Student: The target is a DUF4406 domain-containing protein from bacteria, and the binder is a nanobody. Residues are numbered sequentially along each chain.
Target sequence: MTTERTIYISLPISGRDPEEARQEADSVKHALSRQGYRPVSPFDICHGKHPQYADYICNDLRALADCDAIFMCQGWNASRGCRIEHKFAEEFGKRIIYQQAEE
Starting binder sequence: EVQLVESGGGLVQAGGFLRLSCELRGSSFSRSAMAWFRQAPGKEREFVAGMRKKAKYAEFVKGRFTISRDNAKSTVYLQMSSLKPEDTAIYFCARTFAFGRLSEEDYYDYWGRGTQVTVSS
Both the structures and the binding outcomes here are computed, scored from model-built interfaces rather than measured. In the first round, the binder's Leu102, in CDR3, is replaced: Leu102→Trp. Would this variant hurt the binder's predicted grip on the target?

Tutor: Yes, binding is predicted to weaken plainly, so the starting design remains the parent sequence, the best so far. The contacts can't tell us why. Neither the leucine version nor the tryptophan version gives a placement on the target that the model trusts, so there is no reliable interface to compare.

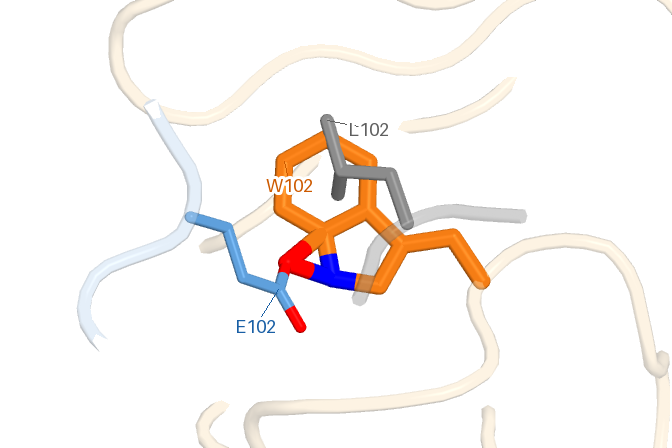
Close-up of the binder's Leu102→Trp, with the old side chain in gray, the new one in orange and the target's Glu102 in blue. Only one of the repeated predictions is pictured each time, with dashes for its possible hydrogen bonds; only those that persist from model to model count as bonds in the text.

Student: Next comes Phe99→Arg, also in CDR3. Compared with the parent sequence, does this version have improved predicted binding?

Tutor: Yes, the predicted improvement is large, and Phe99→Arg is carried forward into a new parent sequence. With Phe99 there was no dependable pose. With Arg99 there is one: the side chain lies against the target's Gln74, and the residue's backbone hydrogen-bonds to the target's Gln99. A likely reason is that a long, charged side chain suits this polar, glutamine-lined surface better than a greasy aromatic ring.

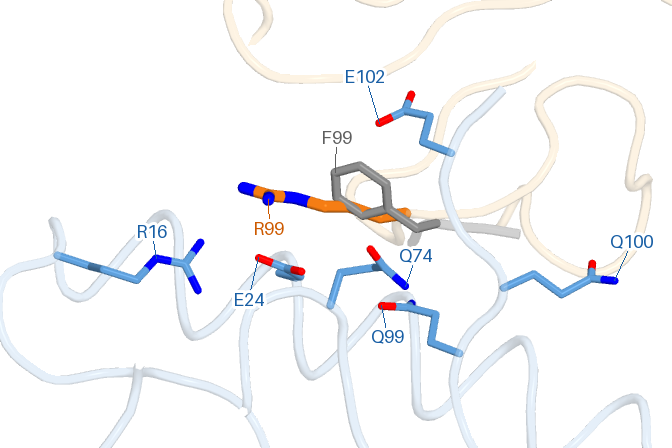
Close-up of the binder's Phe99→Arg, with the target's Arg16, Glu24, Gln74, Gln99, Gln100 and Glu102.

Student: Now to CDR2, with Arg52→Leu. Would you expect it to help this binder engage the target?

Tutor: No, it should hinder engagement badly, and the parent sequence stands. There, Arg52 rests on the target's Glu102 and forms a salt bridge with it. Leucine is uncharged and cannot make that bridge, which probably explains much of the loss. The model no longer settles on a believable interface.

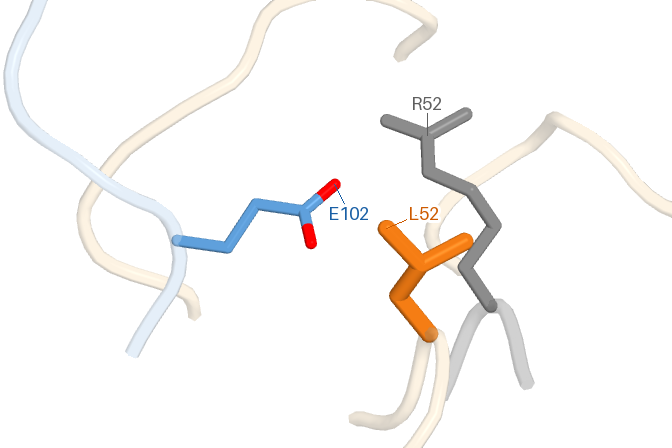
Close-up of the binder's Arg52→Leu, with the target's Glu102.

Student: Same position, different chemistry: Arg52→Tyr. Characterise its predicted effect on binding to the target.

Tutor: Unfavourable: binding is predicted to suffer heavily, and the substitution is not kept. Tyrosine is large and has a polar hydroxyl, but it carries no positive charge to pair with the target's Glu102. Once again the trusted pose disappears. Size and some polarity seem to be poor substitutes for charge here.

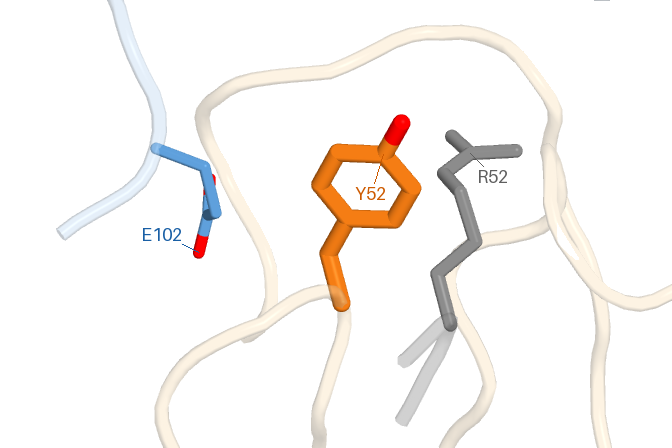
Close-up of the binder's Arg52→Tyr, with the target's Glu102.

Student: Arg95→Lys, at the start of CDR3, keeps the positive charge. What is the predicted effect on binding?

Tutor: Negative, and by a wide margin, so the parent sequence is unchanged. Its Arg95 hydrogen-bonds to the target's Gln23, whereas the lysine version has no reliable pose. Charge is conserved, so charge alone cannot be what matters. Perhaps lysine, with fewer hydrogen-bonding groups, is a weaker partner for the glutamine.

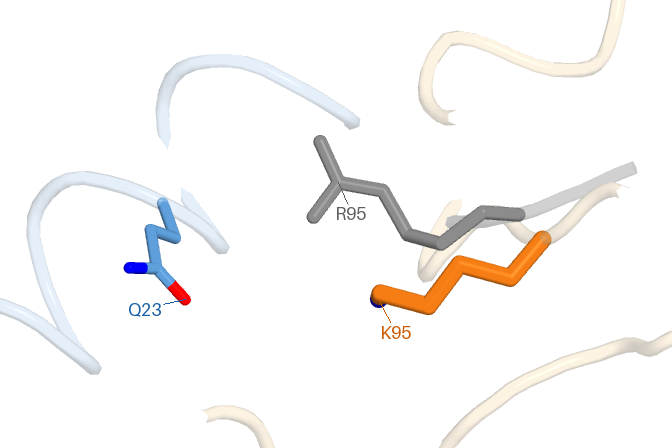
Close-up of the binder's Arg95→Lys, with the target's Gln23.

Student: Back to CDR2 for Arg52→Glu. What is that likely to do to binding?

Tutor: Likely diminish it severely, according to the predictions, so arginine stays. The substitution reverses the charge, leaving a glutamate where the salt bridge to the target's Glu102 used to be. Two negative charges should repel each other, and the model finds no convincing interface.

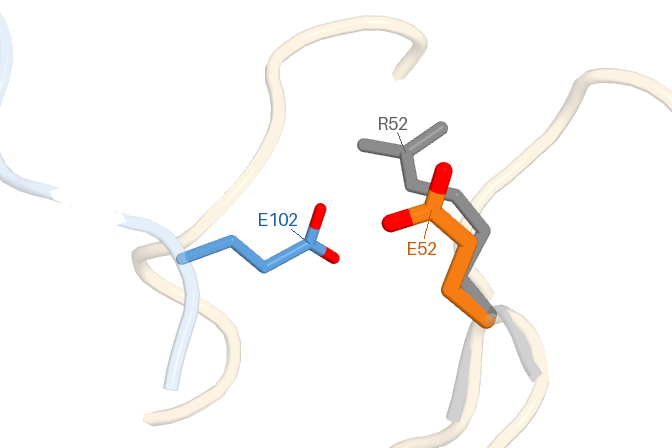
Close-up of the binder's Arg52→Glu, laid onto the earlier design's pose, with the target's Glu102.

Student: Leu102 in CDR3 can be tested again now that the parent sequence has a pose. Would the Leu102→Gly variant hurt the binder's predicted grip?

Tutor: Yes, binding is predicted to weaken greatly, and Leu102 is retained. It makes only slight contact with the target's Glu102 and Glu103, yet with glycine the confident pose is gone. Glycine removes the whole side chain and makes the loop more flexible, so a less settled CDR3 is one possible reason.

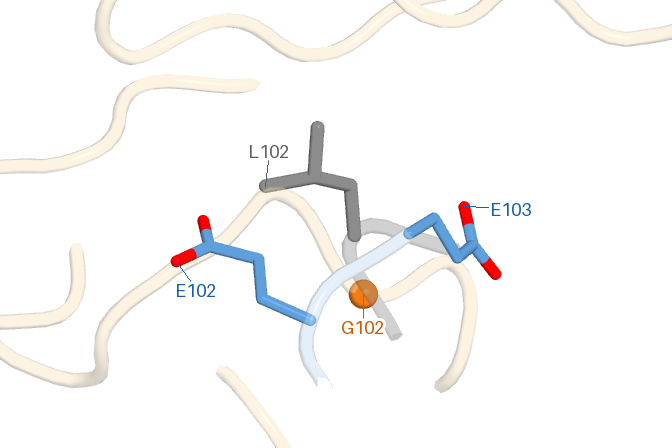
Close-up of the binder's Leu102→Gly, laid onto the earlier design's pose, with the target's Glu102 and Glu103.

Student: Gly100→Asn does the reverse, adding a side chain within CDR3. Is its predicted binding better than the parent sequence's?

Tutor: No, it is predicted to be far worse, and Gly100 remains. That glycine lightly grazes the target's Gln100, Ala101, Glu102 and Glu103. Asparagine is polar, as are most of those neighbours, but the model loses its footing with it. The likely problem is the added bulk, or the loss of glycine's flexibility.

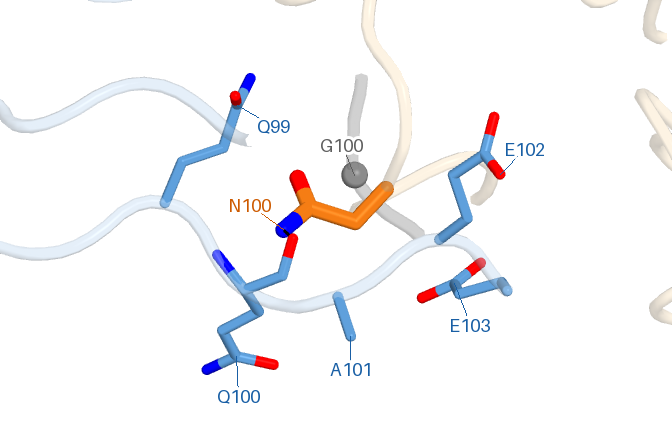
Close-up of the binder's Gly100→Asn, with the target's Gln99, Gln100, Ala101, Glu102 and Glu103.

Student: The target's Glu102 and Glu103 are both acidic. Would you expect Leu102→Lys to help the binder engage them?

Tutor: No, it should hinder engagement plainly, though this time a pose survives. Lys102 hydrogen-bonds to the backbone of the target's Glu103. Elsewhere, the binder's Arg31 gains a salt bridge with the target's Glu24 and Thr96 gains a hydrogen bond to Ser27, but Arg31 also comes close to the target's Arg16, a like charge. That repulsion may cost something, but the contacts don't fully account for the decline. Leu102 stays.

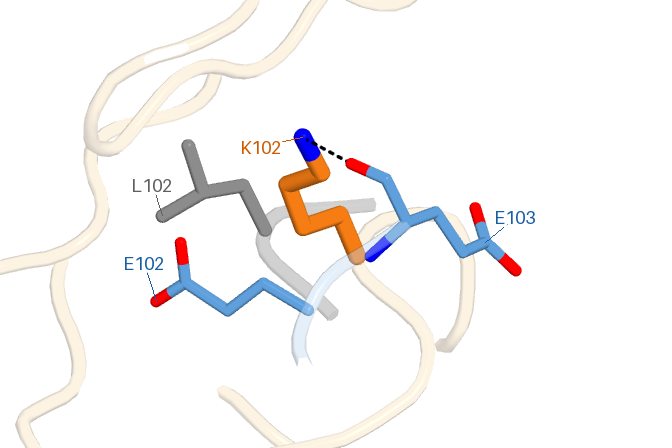
Close-up of the binder's Leu102→Lys, with the target's Glu102 and Glu103.

Student: One more at this position: Leu102→Asn. Characterise its predicted effect on binding.

Tutor: Unfavourable: binding is predicted to drop sharply, and the parent sequence holds. Asparagine is smaller than leucine and polar, and the light contact with the target's Glu102 and Glu103 gives way to no dependable pose. Losing leucine's greasy bulk is a plausible cause.

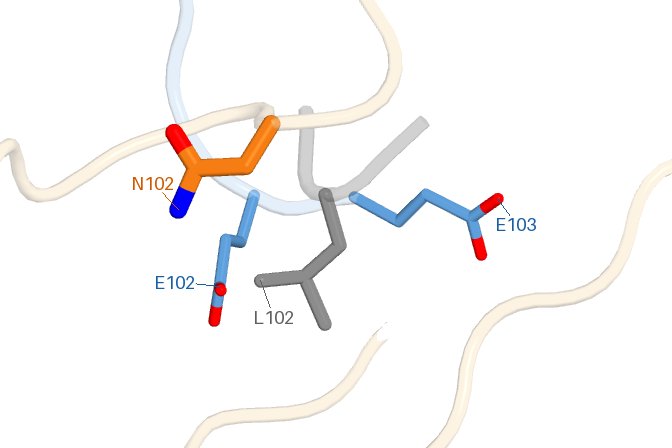
Close-up of the binder's Leu102→Asn, with the target's Glu102 and Glu103.

Student: Ala98, in CDR3, is a small residue. What is the predicted effect of Ala98→Ile?

Tutor: Negative, and strongly so; alanine is kept. In the parent sequence, Ala98 sits snugly against the target's Ser27 and Val28. Isoleucine is also nonpolar but much bulkier, and the model can no longer place the binder with confidence. The simplest inference is that there isn't room for it.

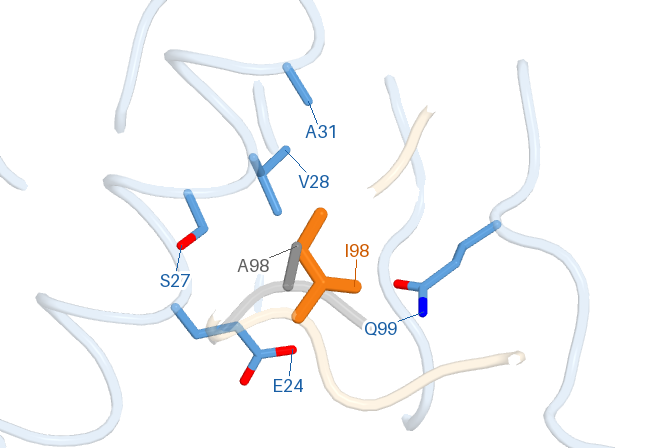
Close-up of the binder's Ala98→Ile, with the target's Glu24, Ser27, Val28, Ala31 and Gln99.

Student: Over in CDR1, the next round is Ser28→Gly. What is it likely to do to binding?

Tutor: Likely enhance it, by a plain margin in the predictions, so Ser28→Gly joins Phe99→Arg in the new parent sequence. The contacts don't explain why. Residue 28 only skims the target's Gln23 before and after. Meanwhile, the model drops Arg95's hydrogen bond to Gln23, Phe97's packing on the target's Glu24 and a salt bridge between the binder's Arg101 and the target's Glu103.

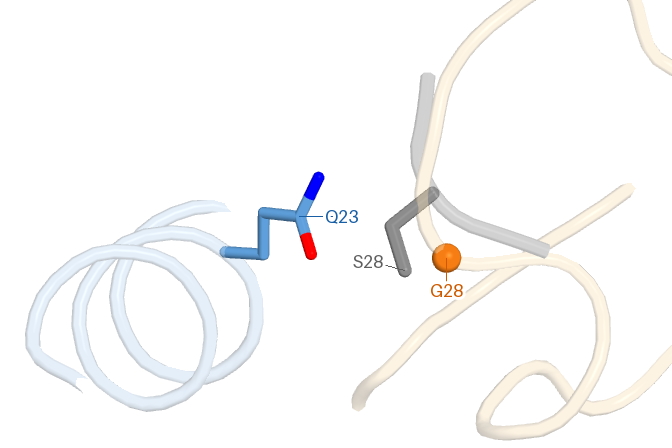
Close-up of the binder's Ser28→Gly, with the target's Gln23.

Student: Would Phe97→Ile, in CDR3, hurt the predicted grip of this new parent sequence?

Tutor: Yes, binding is predicted to weaken drastically, and Phe97 stays. It packs on the target's Gln23, while its backbone hydrogen-bonds to the target's Ser27. Isoleucine is nonpolar too, but it is smaller and has no aromatic ring. It probably fills the space less well, and no trustworthy pose remains.

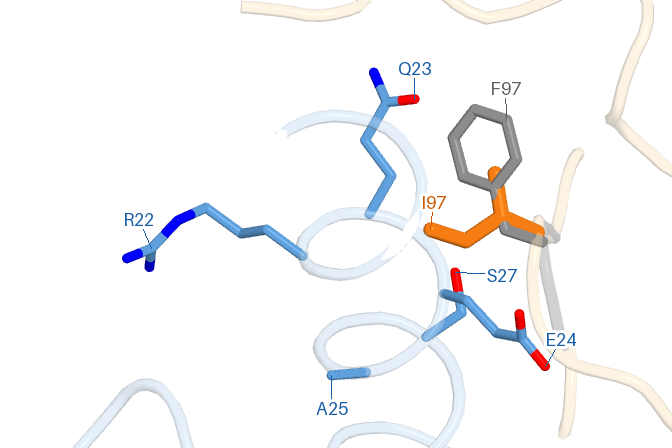
Close-up of the binder's Phe97→Ile, laid onto the earlier design's pose, with the target's Arg22, Gln23, Glu24, Ala25 and Ser27.

Student: Ala98→Val is a smaller step up in size than isoleucine was. Does it improve predicted binding over the parent sequence?

Tutor: No, binding is again predicted to fall a long way, and alanine is kept. Val98 still packs on the target's Ser27 and Val28, Arg95 regains its hydrogen bond to Gln23, and Phe97 regains its packing on Glu24. What goes is the backbone hydrogen bond from the binder's Arg99 to the target's Gln99. Valine's extra bulk may shift the loop just enough to break it.

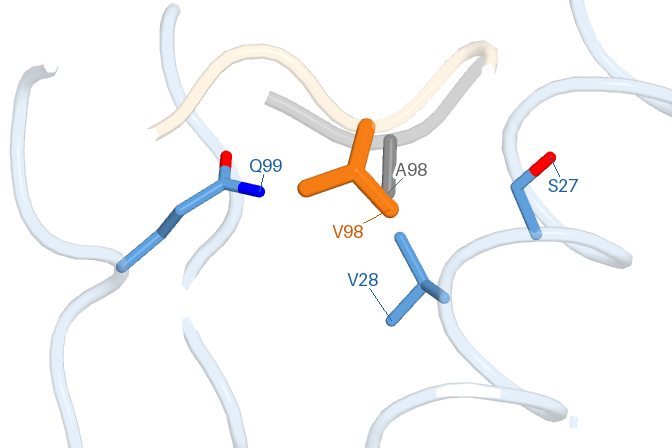
Close-up of the binder's Ala98→Val, with the target's Ser27, Val28 and Gln99.

Student: Towards the end of CDR3 comes Tyr108→Asp. Would you expect it to help the binder engage the target?

Tutor: No, it should hinder engagement severely, so Tyr108 remains. The one contact listed for it is a hydrogen bond from its backbone to the target's His30, which any residue might in principle make. Yet aspartate leaves no reliable pose. Swapping a large aromatic for a small, charged group may unsettle the loop, though the contacts cannot confirm that.

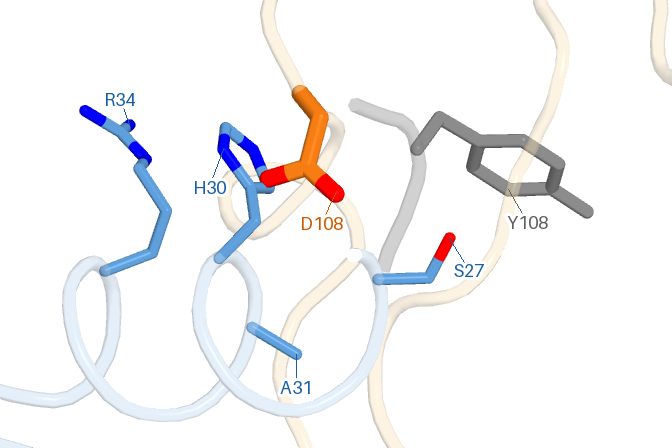
Close-up of the binder's Tyr108→Asp, laid onto the earlier design's pose, with the target's Ser27, His30, Ala31 and Arg34.

Student: Nearby in the same loop is Asp106→Gln. Characterise its predicted effect.

Tutor: Unfavourable: binding is predicted to suffer plainly, and the aspartate stays. Asp106 packs against the target's Arg34 and forms a salt bridge with it. Gln106 has no charge and only brushes His30, Ala31, Arg34 and Gln35. New contacts from the binder's Lys56 to the target's Glu102 and Glu103, and from Arg99 to Glu24, evidently don't compensate. Ser27's hydrogen bond to Gln23, Arg31's salt bridge with Glu20 and Arg52's packing on Glu102 are lost as well.

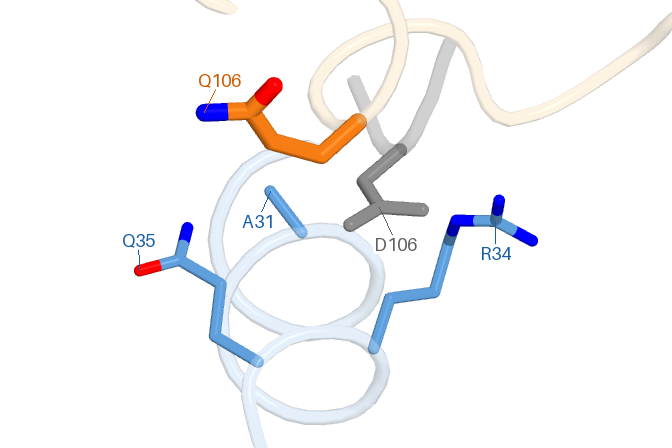
Close-up of the binder's Asp106→Gln, with the target's Ala31, Arg34 and Gln35.

Student: Gly100→Lys would put a positive charge near the target's acidic end. What is its predicted effect?

Tutor: Negative, by a large margin, and Gly100 is kept. The glycine has slight contact with the target's Gln100, Glu102 and Glu103. Lysine's charge ought to suit those glutamates, yet the confident pose vanishes. As with asparagine, any side chain here may simply be too much.

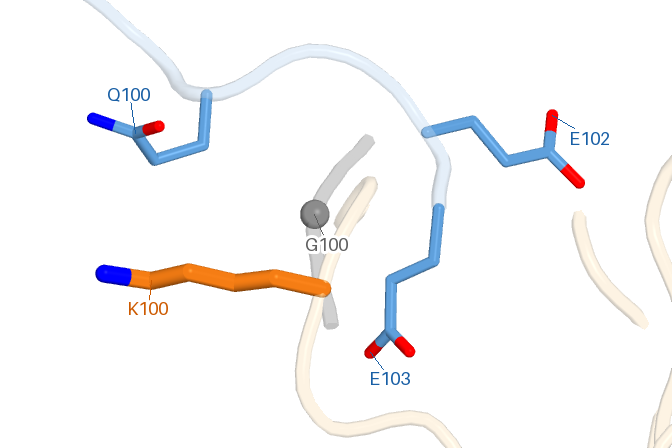
Close-up of the binder's Gly100→Lys, with the target's Gln100, Glu102 and Glu103.

Student: What is Tyr107→Leu, another CDR3 substitution, likely to do to binding?

Tutor: Likely enhance it, with a plain predicted gain, so Tyr107→Leu is carried forward with the earlier two. Residue 107 itself changes little, having only faint contact with the target's Ala31 either way. The visible difference is that the binder's Leu102 now packs on the target's Glu102. That may contribute, but it is thin evidence for the whole gain.

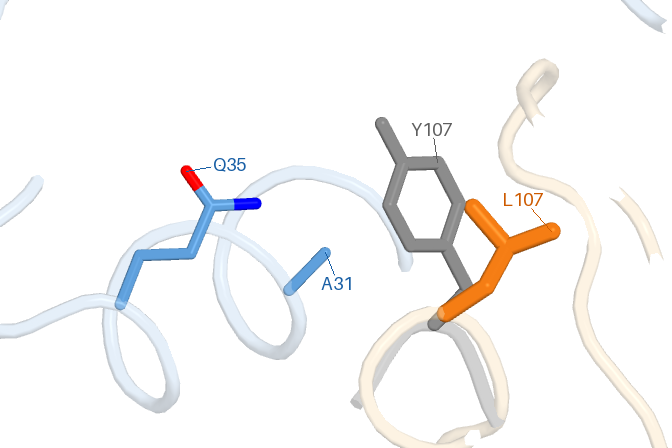
Close-up of the binder's Tyr107→Leu, with the target's Ala31 and Gln35.

Student: The last round returns to CDR1 with Ser27→Gln. Would it hurt the predicted grip?

Tutor: No, binding is predicted to hold about steady, so the parent sequence is left as it is. Gln27 merely grazes the target's Gln23, where Ser27 hydrogen-bonds to it. Arg31's salt bridge with Glu20, Arg52's packing on Glu102 and Ala98's packing on Ser27 also go. Arg99 gains packing on Glu24 but nears the target's Arg16, and the binder's Arg45 nears Arg34, both like charges. On contacts alone one might expect a decline, so the tie is unexplained.

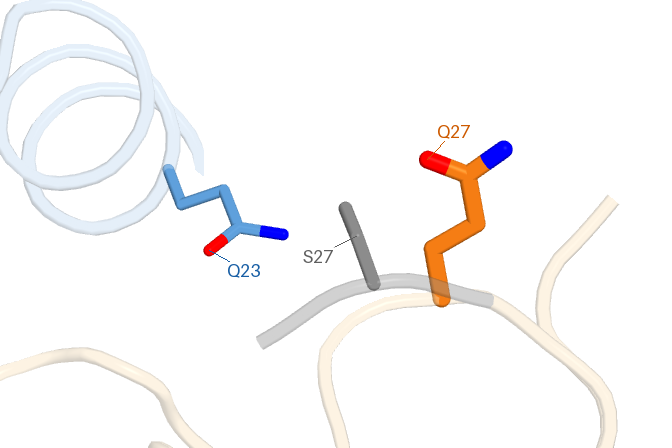
Close-up of the binder's Ser27→Gln, with the target's Gln23.

Student: Which design finishes as the best, then?

Tutor: The one carrying Phe99→Arg, Ser28→Gly and Tyr107→Leu. It is predicted to bind far better than the starting design, though the model is only moderately confident in its interface.
Final binder sequence: EVQLVESGGGLVQAGGFLRLSCELRGSGFSRSAMAWFRQAPGKEREFVAGMRKKAKYAEFVKGRFTISRDNAKSTVYLQMSSLKPEDTAIYFCARTFARGRLSEEDLYDYWGRGTQVTVSS

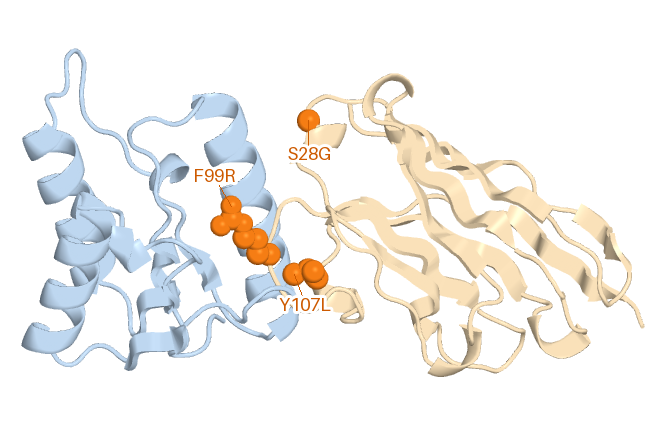
The whole final complex, with the target in pale blue, the binder in pale orange and the side chains that differ from the start as orange spheres.

Student: What does this target want from a binder?

Tutor: The predictions favor matching charges at the two ends of the site. Near the target's C-terminal end, Glu102 calls for an arginine at binder position 52; leucine, tyrosine and glutamate all fail there. On the helical side, the target's Arg34 favors an acidic residue at 106, since neutral glutamine does worse. Arg31 also pairs with the target's Glu20, though no round replaces it.

Between those ends, CDR3 needs the right sizes. Position 97 favors phenylalanine over isoleucine, against the target's Gln23 and Glu24. Position 98 favors alanine, beside Ser27 and Val28, because even valine costs a lot. Position 100 favors glycine, with both asparagine and lysine doing badly. Position 102 favors leucine over everything tried, whether larger, smaller, polar or charged, although the tryptophan test came before there was any pose to judge by.

Position 99 favors arginine over phenylalanine, next to the target's Gln74 and Gln99. Arginine at 95 is favored over lysine, but its hydrogen bond to Gln23 comes and goes between models, so the reason is uncertain. Tyrosine at 108 is favored over aspartate, again without a clear cause. Glycine at 28 and leucine at 107 are predicted to help, while 27 tolerates serine or glutamine.

What to avoid, then, is removing or reversing a charge that has a partner, adding bulk where CDR3 lies close to the target, and assuming that a positive charge near the acidic end will always help: lysine fails at both 100 and 102.